# Reading a toxin's surface, one swap at a time

Start with Tyr92. This target residue sits on a helix and offers a broad aromatic ring with a polar hydroxyl, and in the starting model four binder residues gather around it: Ala51, His54, Leu66 and Tyr69. The target is a RelE/ParE family toxin from Chloroflexota, the toxin half of a type II toxin-antitoxin system. Beside Tyr92 lie two charged regions. Strand residues Arg57, Lys59, Arg66, Arg82 and Arg84 make a strongly basic patch, while Glu96 and Asp97 near the chain's end are acidic.

The binder is a 75-residue helical minibinder. Its helix 3 faces Tyr92 and the acidic end, the loop after it carries acids to the basic patch, and helix 4 returns past Pro89 and Tyr92.

Everything here, structures and outcomes alike, is computed from modelled interfaces; nothing was measured.

Target sequence: MRYRLSYTEEARRAIPDLPGNYRQRIRHEIAALANNPRPAHAERLRETPGCSNPPDRYKITLDRWRLIYRVIEDEQTVRIIRIRIKHGPEAYEGLED

Starting binder, our first template: SELARLGRELDRLIPMFAVQVGPGKAEAVEIVRQAVKKSQEVESRKKIIRALRHFLRNPEDDPEDLAAYMRSFIQ

Computed backbone of the complex, before any changes:
């Protein structure tokens, strides 16, 4: 069964700004999700207690890039939420409460 | 005391981290546990708490990068 693809505004804006080598690879990953929304290389994001996050979210890793998406089963839709570079260990220096 | 209060917050956050990253990330969880065990000062505990809270709010990030930061507390 094939899933529909939808994009948040953030995700839609991110695709044209991807470096050319990553744009093709990420488009390929997204297209494949329509036929297999839960591939073995996708990591399911667990719900953090006390946080209001959408259910059934997943992360695909491509070097430092992360593709975050959600599966909406009752709409048979894969929603691409975010495409971005992860933070590195330096991001934890100097954090404020 | 403030040190004890921060210890109780760490006791709350570490299980949340472990649940979020799952059983496949046991090494990162162990590094965080070791960093907390070694951190017996208010400022060290505050830094660890801030880092854990930041990670929990950014699910796109890798637990290995948090663990790399946490290694600085293990001497």
């Amino acid at each position: 069964m094939r899933y529909r693809l939808s994009y948040t505004e953030e995700a839609r804006r991110a695709i044209p700004d991807l470096p050319g080598n990553y744009r093709q690879r990420i488009r390929h990953e997204i297209a494949a999700l329509a036929n297999n929304p839960r591939p073995a290389h996708a990591e399911r994001l667990r719900e953090t207690p006390g946080c209001s996050n959408p259910p059934d979210r997943y992360k695909i890793t491509l070097d430092r890039w992360r593709l975050i998406y959600r599966v909406i089963e009752d709409e048979q839709t894969v929603r691409i939420i975010r495409i971005r570079i992860k933070h590195g260990p330096e991001a934890y220096e100097g954090l404020e409460d | 005391s403030e040190l004890a209060r921060l210890g109780r917050e760490l006791d709350r956050l570490i299980p949340m981290f472990a649940v979020q990253v799952g059983p496949g990330k046991a090494e990162a969880v162990e590094i965080v546990r070791q960093a907390v065990k070694k951190s017996q000062e208010v400022e060290s505990r505050k830094k660890i708490i801030r880092a854990l809270r930041h990670f929990l709010r950014n699910p796109e990030d890798d637990p290995e990068d948090l663990a790399a930061y946490m290694r600085s507390f293990i001497q």

## A51W

The first design makes one swap on helix 3, A51W, and predicted binding is much weaker. In the template, the small Ala51 sits against target Tyr92. With tryptophan, the model no longer settles on a reliable placement. Perhaps the large ring is too big for the space alanine fills. The template stays.

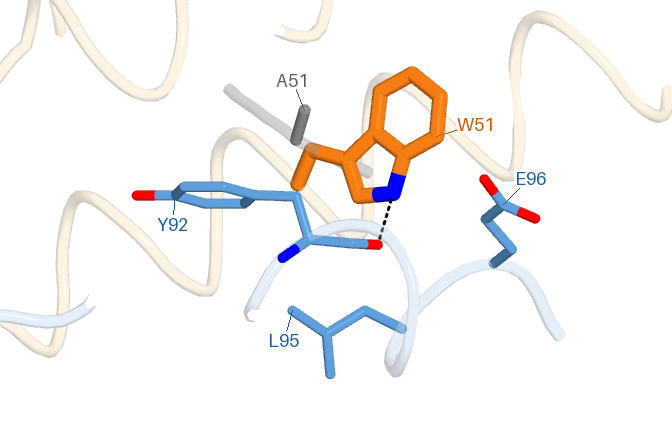
A51W, with the old side chain in gray, the new one in orange and target residues Tyr92, Leu95 and Glu96 in blue. Each close-up shows one of several predicted models, with close polar atoms joined by dashes; the text goes by what most predictions agree on, which may be fewer bonds.

## K25M, A51Y, L66K

Three swaps arrive together: K25M in a loop, A51Y on helix 3 and L66K on helix 4. The modelled interaction gets far weaker, and the template holds. Lys25 had no steady partner, but Ala51 and Leu66 both touched Tyr92. The new interface isn't modelled with confidence. Bulk at 51 and a charge replacing greasy Leu66 are both plausible causes, and this design can't separate them.

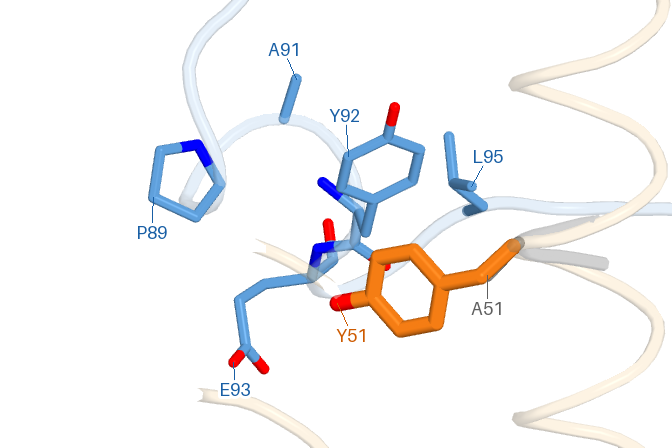
A51Y laid onto the earlier design's pose, near target residues Pro89, Ala91, Tyr92, Glu93 and Leu95.

## R50G

Next, R50G on helix 3: predicted binding is improved, and the swap is carried forward. That may surprise you, because Arg50 paired with target Asp97 and lay along Leu95 and Glu96, whereas glycine leaves only faint contact there. Elsewhere, binder Lys25 gains a salt bridge with target Glu43, and Lys46 gains a backbone hydrogen bond with Asp97. Those may compensate, though Gln20 also loses its hydrogen bond to Thr48.

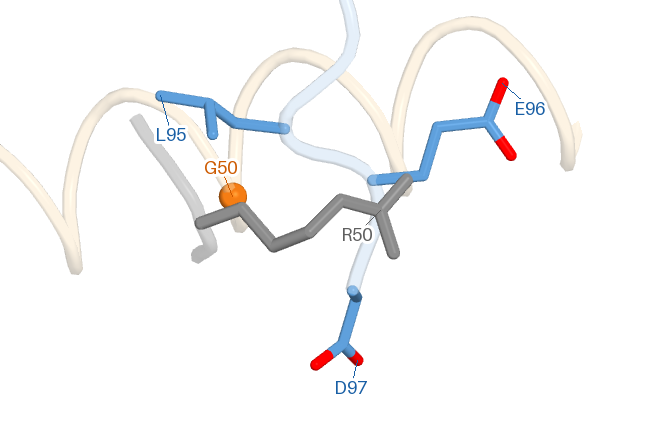
R50G beside target residues Leu95, Glu96 and Asp97.

## D61E, D62P, Y69F

On the new template come D61E and D62P in the loop, with Y69F on helix 4. Predicted binding is sharply reduced, so none is kept. Asp61 had hydrogen bonds to His87 and Tyr92; Asp62 had salt bridges with Lys59 and Arg66. The model loses its confident placement. Proline has no charge to offer those basic residues, a likely part of the problem, but the three swaps aren't isolated.

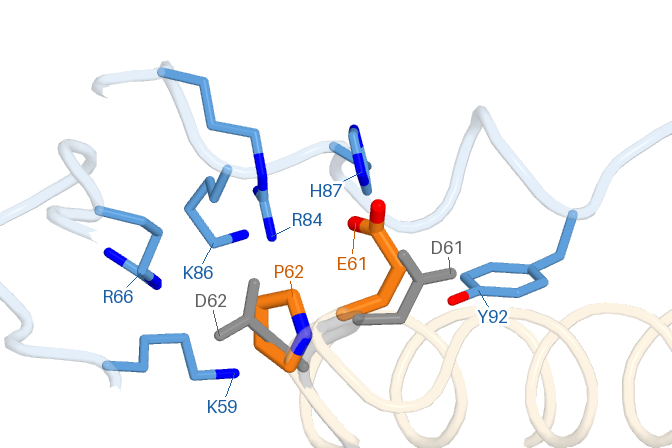
D61E and D62P laid onto the earlier design's pose, near target residues Lys59, Arg66, Arg84, Lys86, His87 and Tyr92.

## P59A, A68G, Y69S

This design trims three side chains: P59A in the loop, A68G and Y69S on helix 4. Together they are predicted to diminish binding severely, and the template is unchanged. Residue 59 keeps its light contacts. Gly68 only grazes Pro89, and Ser69 still meets Pro89 but gives up Tyr92 and Glu93. Losing an aromatic surface beside Tyr92 is a reasonable suspect, not a proven one.

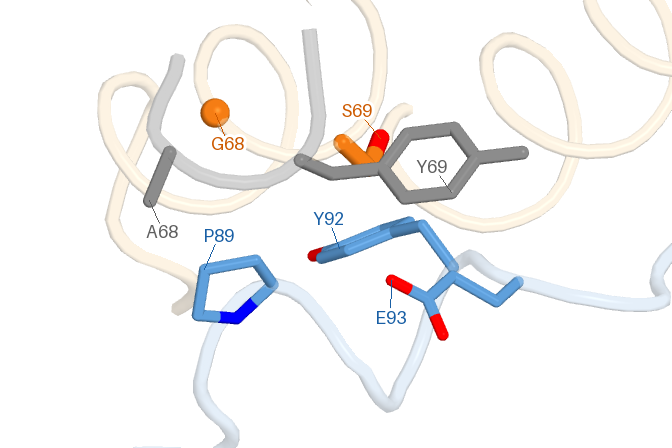
Y69S and A68G near target residues Pro89, Tyr92 and Glu93.

## K25S, E60D, D65N

Here K25S, E60D and D65N are combined, and the combination is computed to be strongly unfavorable. The template remains. Each original residue had a charged partner: Lys25 with Glu43, Glu60 with Arg57 and Arg82, Asp65 with Lys86. The new interface has no trustworthy placement. Two of the swaps remove a charge outright and E60D shortens an acid, so weaker charge pairing is a fair inference for the set.

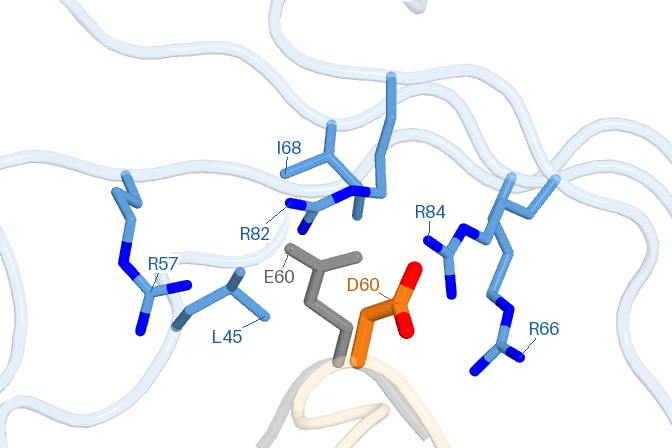
E60D near target residues Leu45, Arg57, Arg66, Ile68, Arg82 and Arg84.

## Q20E, E60Q, Y69W

With Q20E on helix 1, E60Q in the loop and Y69W on helix 4, predicted binding is again far weaker, and nothing carries over. This time the contacts are legible. Glu20 gains a salt bridge with Arg57, yet Gln60 gives up two, keeping a hydrogen bond to Arg82. Trp69 still reaches Tyr92 and Glu93 but leaves Pro89. The lost charge at 60 may outweigh the one gained at 20.

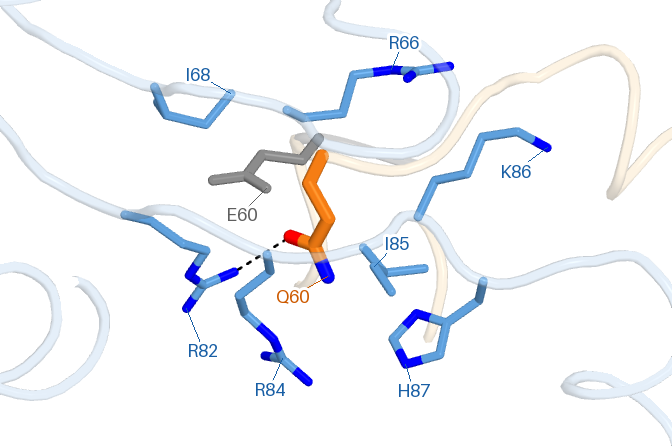
E60Q, with the old binder laid onto the new pose, near target residues Arg66, Ile68, Arg82, Arg84, Ile85, Lys86 and His87.

## E43R, K46Y, D62I

E43R and K46Y on helix 3 join D62I in the loop. The modelled interaction weakens greatly, and the template stands. On charge alone E43R looks sensible, since binder Glu43 sits near the target's like-charged Glu96. But Lys46 gives up its place beside Asp97, and isoleucine can't replace Asp62's salt bridges with Lys59 and Arg66. That last loss may matter, though the pose is too uncertain to say.

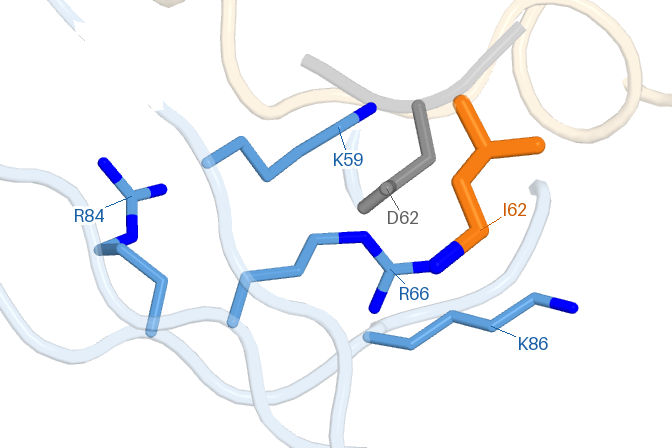
D62I near target residues Lys59, Arg66, Arg84 and Lys86.

## Y69R

A single swap now, Y69R on helix 4, and predicted binding is much reduced. The template keeps its tyrosine, which lies against Pro89, Tyr92 and Glu93. Arginine could in principle pair with Glu93, yet no dependable interface is modelled. The likely reading is that its charge and flexible chain are a poor substitute for an aromatic ring here.

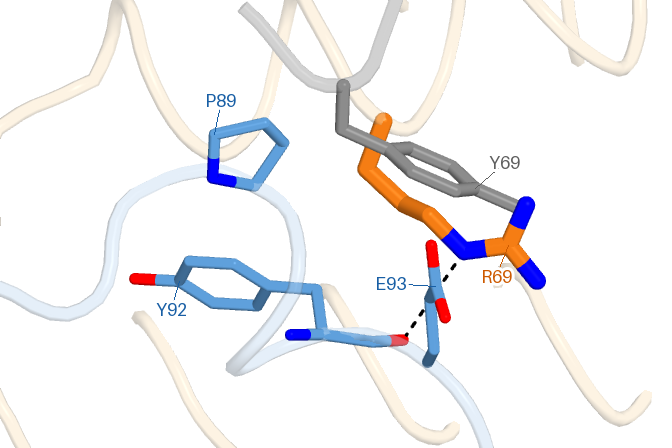
Y69R near target residues Pro89, Tyr92 and Glu93.

## Q20A, P63V, Y69F

Now Q20A on helix 1, with P63V and Y69F on helix 4. Predicted binding is stronger, and all three swaps join the template. Ala20 still touches Arg46, and residue 63 has no steady contact before or after. Phe69 keeps its ring against Tyr92 and Glu93, while Asp65 now meets Pro89. Lys25 and Lys46 lose their contacts with Glu43 and Asp97, so the contacts don't clearly explain the gain.

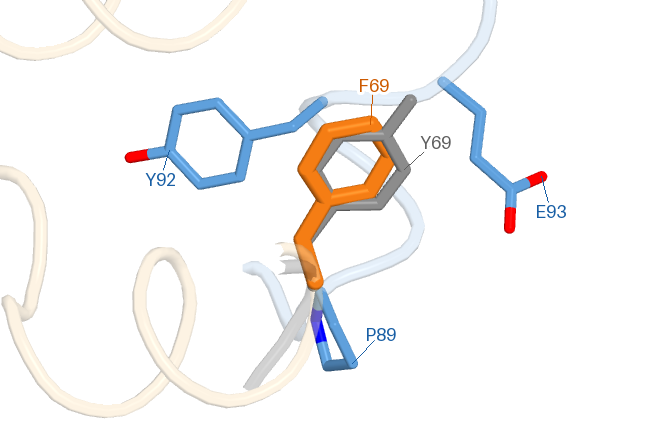
Y69F near target residues Pro89, Tyr92 and Glu93.

## R57E

R57E, on helix 3, leaves predicted binding essentially unchanged, and the template is retained. Binder Arg57 only brushed Thr48 and Asp97, and Glu57 has no steady contact at all. Lys46 regains its backbone hydrogen bond with Asp97, and Ile49 also meets that residue. A side chain this lightly engaged probably has little to lose.

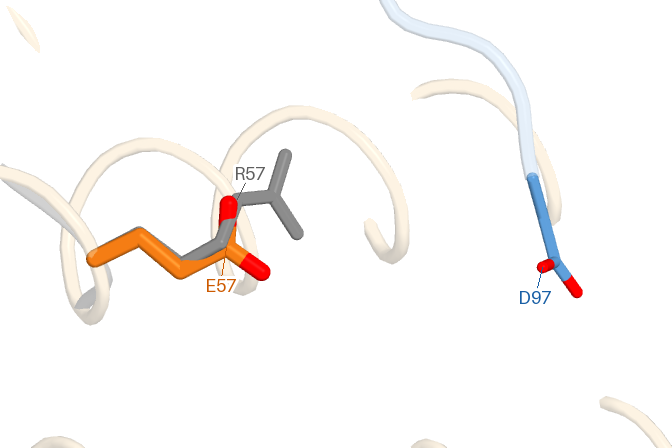
R57E near target residue Asp97.

## A51W on the updated template

A51W returns in new surroundings, and it is still predicted to diminish binding greatly. The template keeps alanine. This time the model does place Trp51, against both Tyr92 and Leu95, but Phe55 loses its own contact with Tyr92. More contact at one position hasn't helped; the bulk probably displaces a useful neighbor.

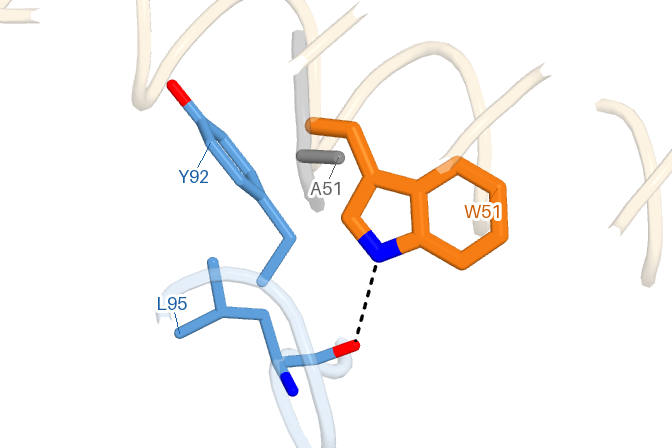
A51W near target residues Tyr92 and Leu95.

## E43D, D62E, L66A

Three conservative-looking swaps follow: E43D on helix 3, D62E in the loop and L66A on helix 4. Predicted binding drops steeply, and the template survives intact. Asp62 had paired with Lys59, Arg66 and Arg84, and Leu66 had covered Tyr92. No confident interface replaces them. D62E preserves the charge, so the longer side chain or the smaller Ala66 could be at fault; the data don't decide.

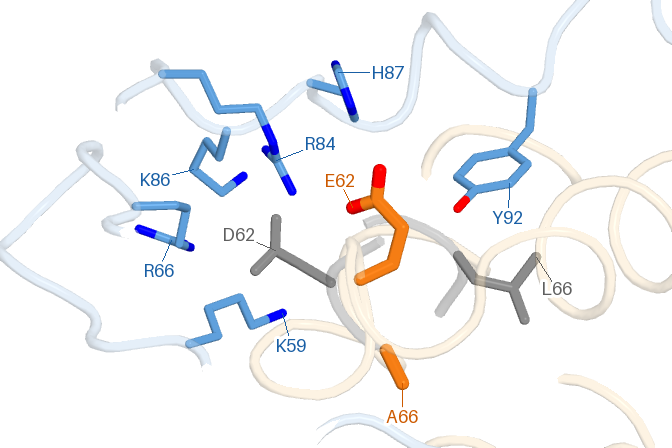
D62E and L66A laid onto the earlier design's pose, near target residues Lys59, Arg66, Arg84, Lys86, His87 and Tyr92.

## F55I

F55I, alone on helix 3, gives weaker predicted binding, a plain loss rather than a collapse. The template keeps Phe55. Isoleucine still touches Tyr92, and the backbone hydrogen bond to Arg46 persists, but the side chain's packing on Arg46 goes. A flat aromatic ring likely serves better between these two residues than a branched aliphatic one.

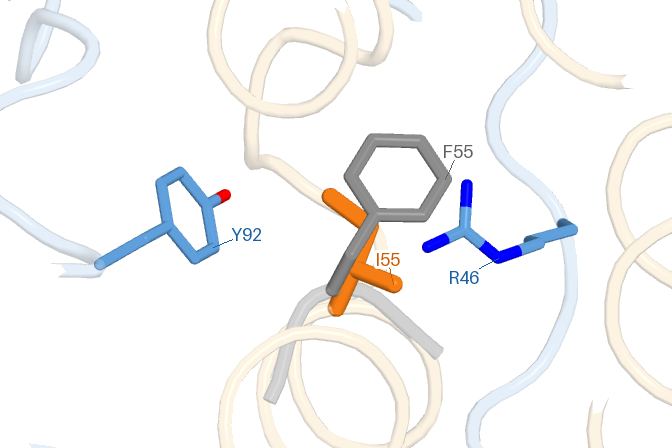
F55I near target residues Arg46 and Tyr92.

## R57W, D62L, L66A

R57W, D62L and L66A come as a set, which is computed to be highly unfavorable. None enters the template. Binder Arg57 was only lightly engaged, but Asp62 held three basic residues and Leu66 held Tyr92. The model offers no reliable new contacts. Replacing an acid with leucine before a basic patch is a plausible cost, shared with the other swaps.

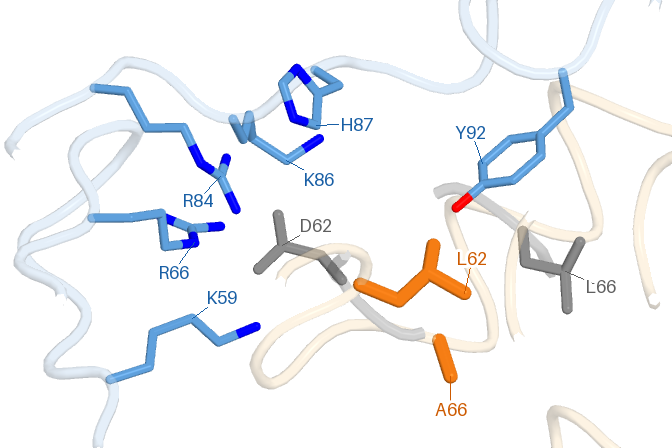
D62L and L66A laid onto the earlier design's pose, near target residues Lys59, Arg66, Arg84, Lys86, His87 and Tyr92.

## A51L

A51L tests a smaller step up from alanine, and the modelled interaction still gets far weaker. Ala51 stays in the template. Leu51 reaches Tyr92 and Leu95, and Phe55 again loses Tyr92, the same trade seen with tryptophan. Size, more than aromaticity, seems the likely trouble.

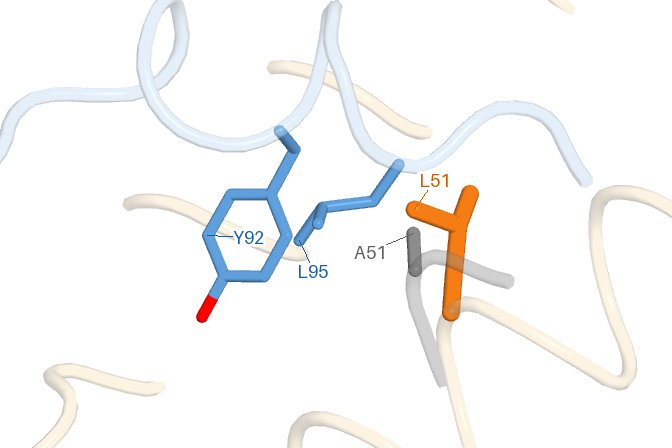
A51L near target residues Tyr92 and Leu95.

## M16E, G50R

M16E on helix 1 is paired with G50R on helix 3, restoring the original arginine. Predicted binding is improved, and both swaps are adopted. Arg50 again forms a salt bridge with Asp97 and lies along Leu95 and Glu96, a natural match of charges. Residue 16 has no steady contact either way. Since R50G also helped earlier, arginine's value may depend on its surroundings, and M16E's share is unknown.

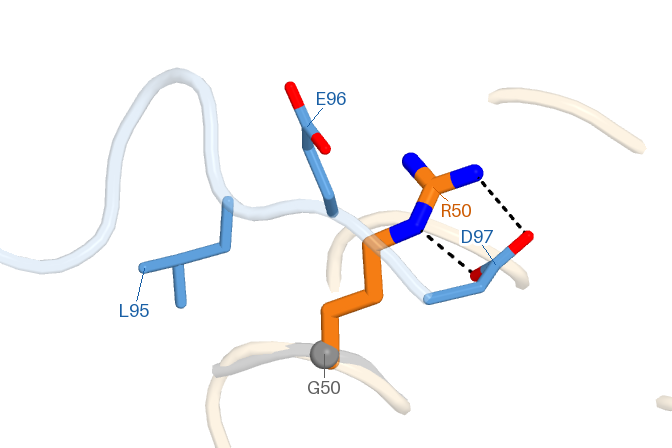
G50R near target residues Leu95, Glu96 and Asp97.

## The design that leads

This last template is the best overall, with predicted binding far stronger than the start. It differs by M16E, Q20A, P63V and Y69F, with Arg50 back in place.

Final binder: SELARLGRELDRLIPEFAVAVGPGKAEAVEIVRQAVKKSQEVESRKKIIRALRHFLRNPEDDVEDLAAFMRSFIQ

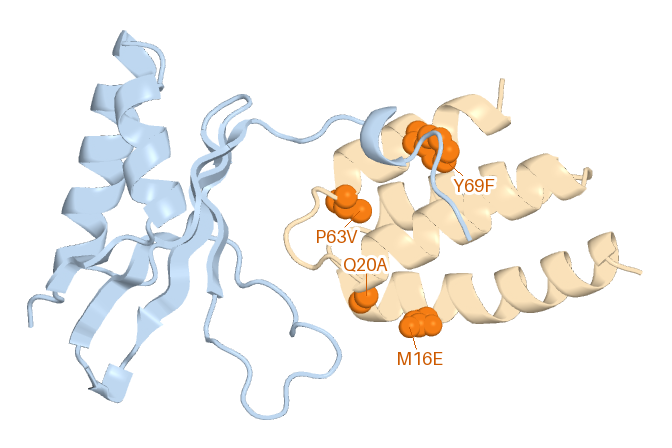
The whole final complex, target in pale blue and binder in pale orange, with side chains that differ from the start as orange spheres.

## What this target wants from a binder

Around Tyr92, the predictions favor a small residue at 51: tryptophan and leucine each fail alone there, and tyrosine fails in company. They favor phenylalanine at 55 over isoleucine. At 69 they favor an aromatic residue over arginine; phenylalanine appears in the best design, though it also appeared in a losing set. Leu66 is worth keeping, with the caution that its replacements were never tried alone.

Facing the basic patch, the predictions favor acids in the loop. Glu60 pairs with Arg57 and Arg82, and Asp62 with Lys59 and Arg66. Every set that altered either one lost heavily, even when the charge was kept, but no single swap proves the point. Asp65, beside Lys86, carries the same doubt.

At the acidic end, arginine at 50 suits Asp97 in the final design, yet glycine also did well in an earlier setting. Binder position 57 tolerates glutamate and looks like a freer place to vary.

What to avoid, then, is bulk at 51, arginine at 69 and, more tentatively, any loss of acid at 60 or 62. An added contact is no guarantee of stronger predicted binding if a neighbor loses its own.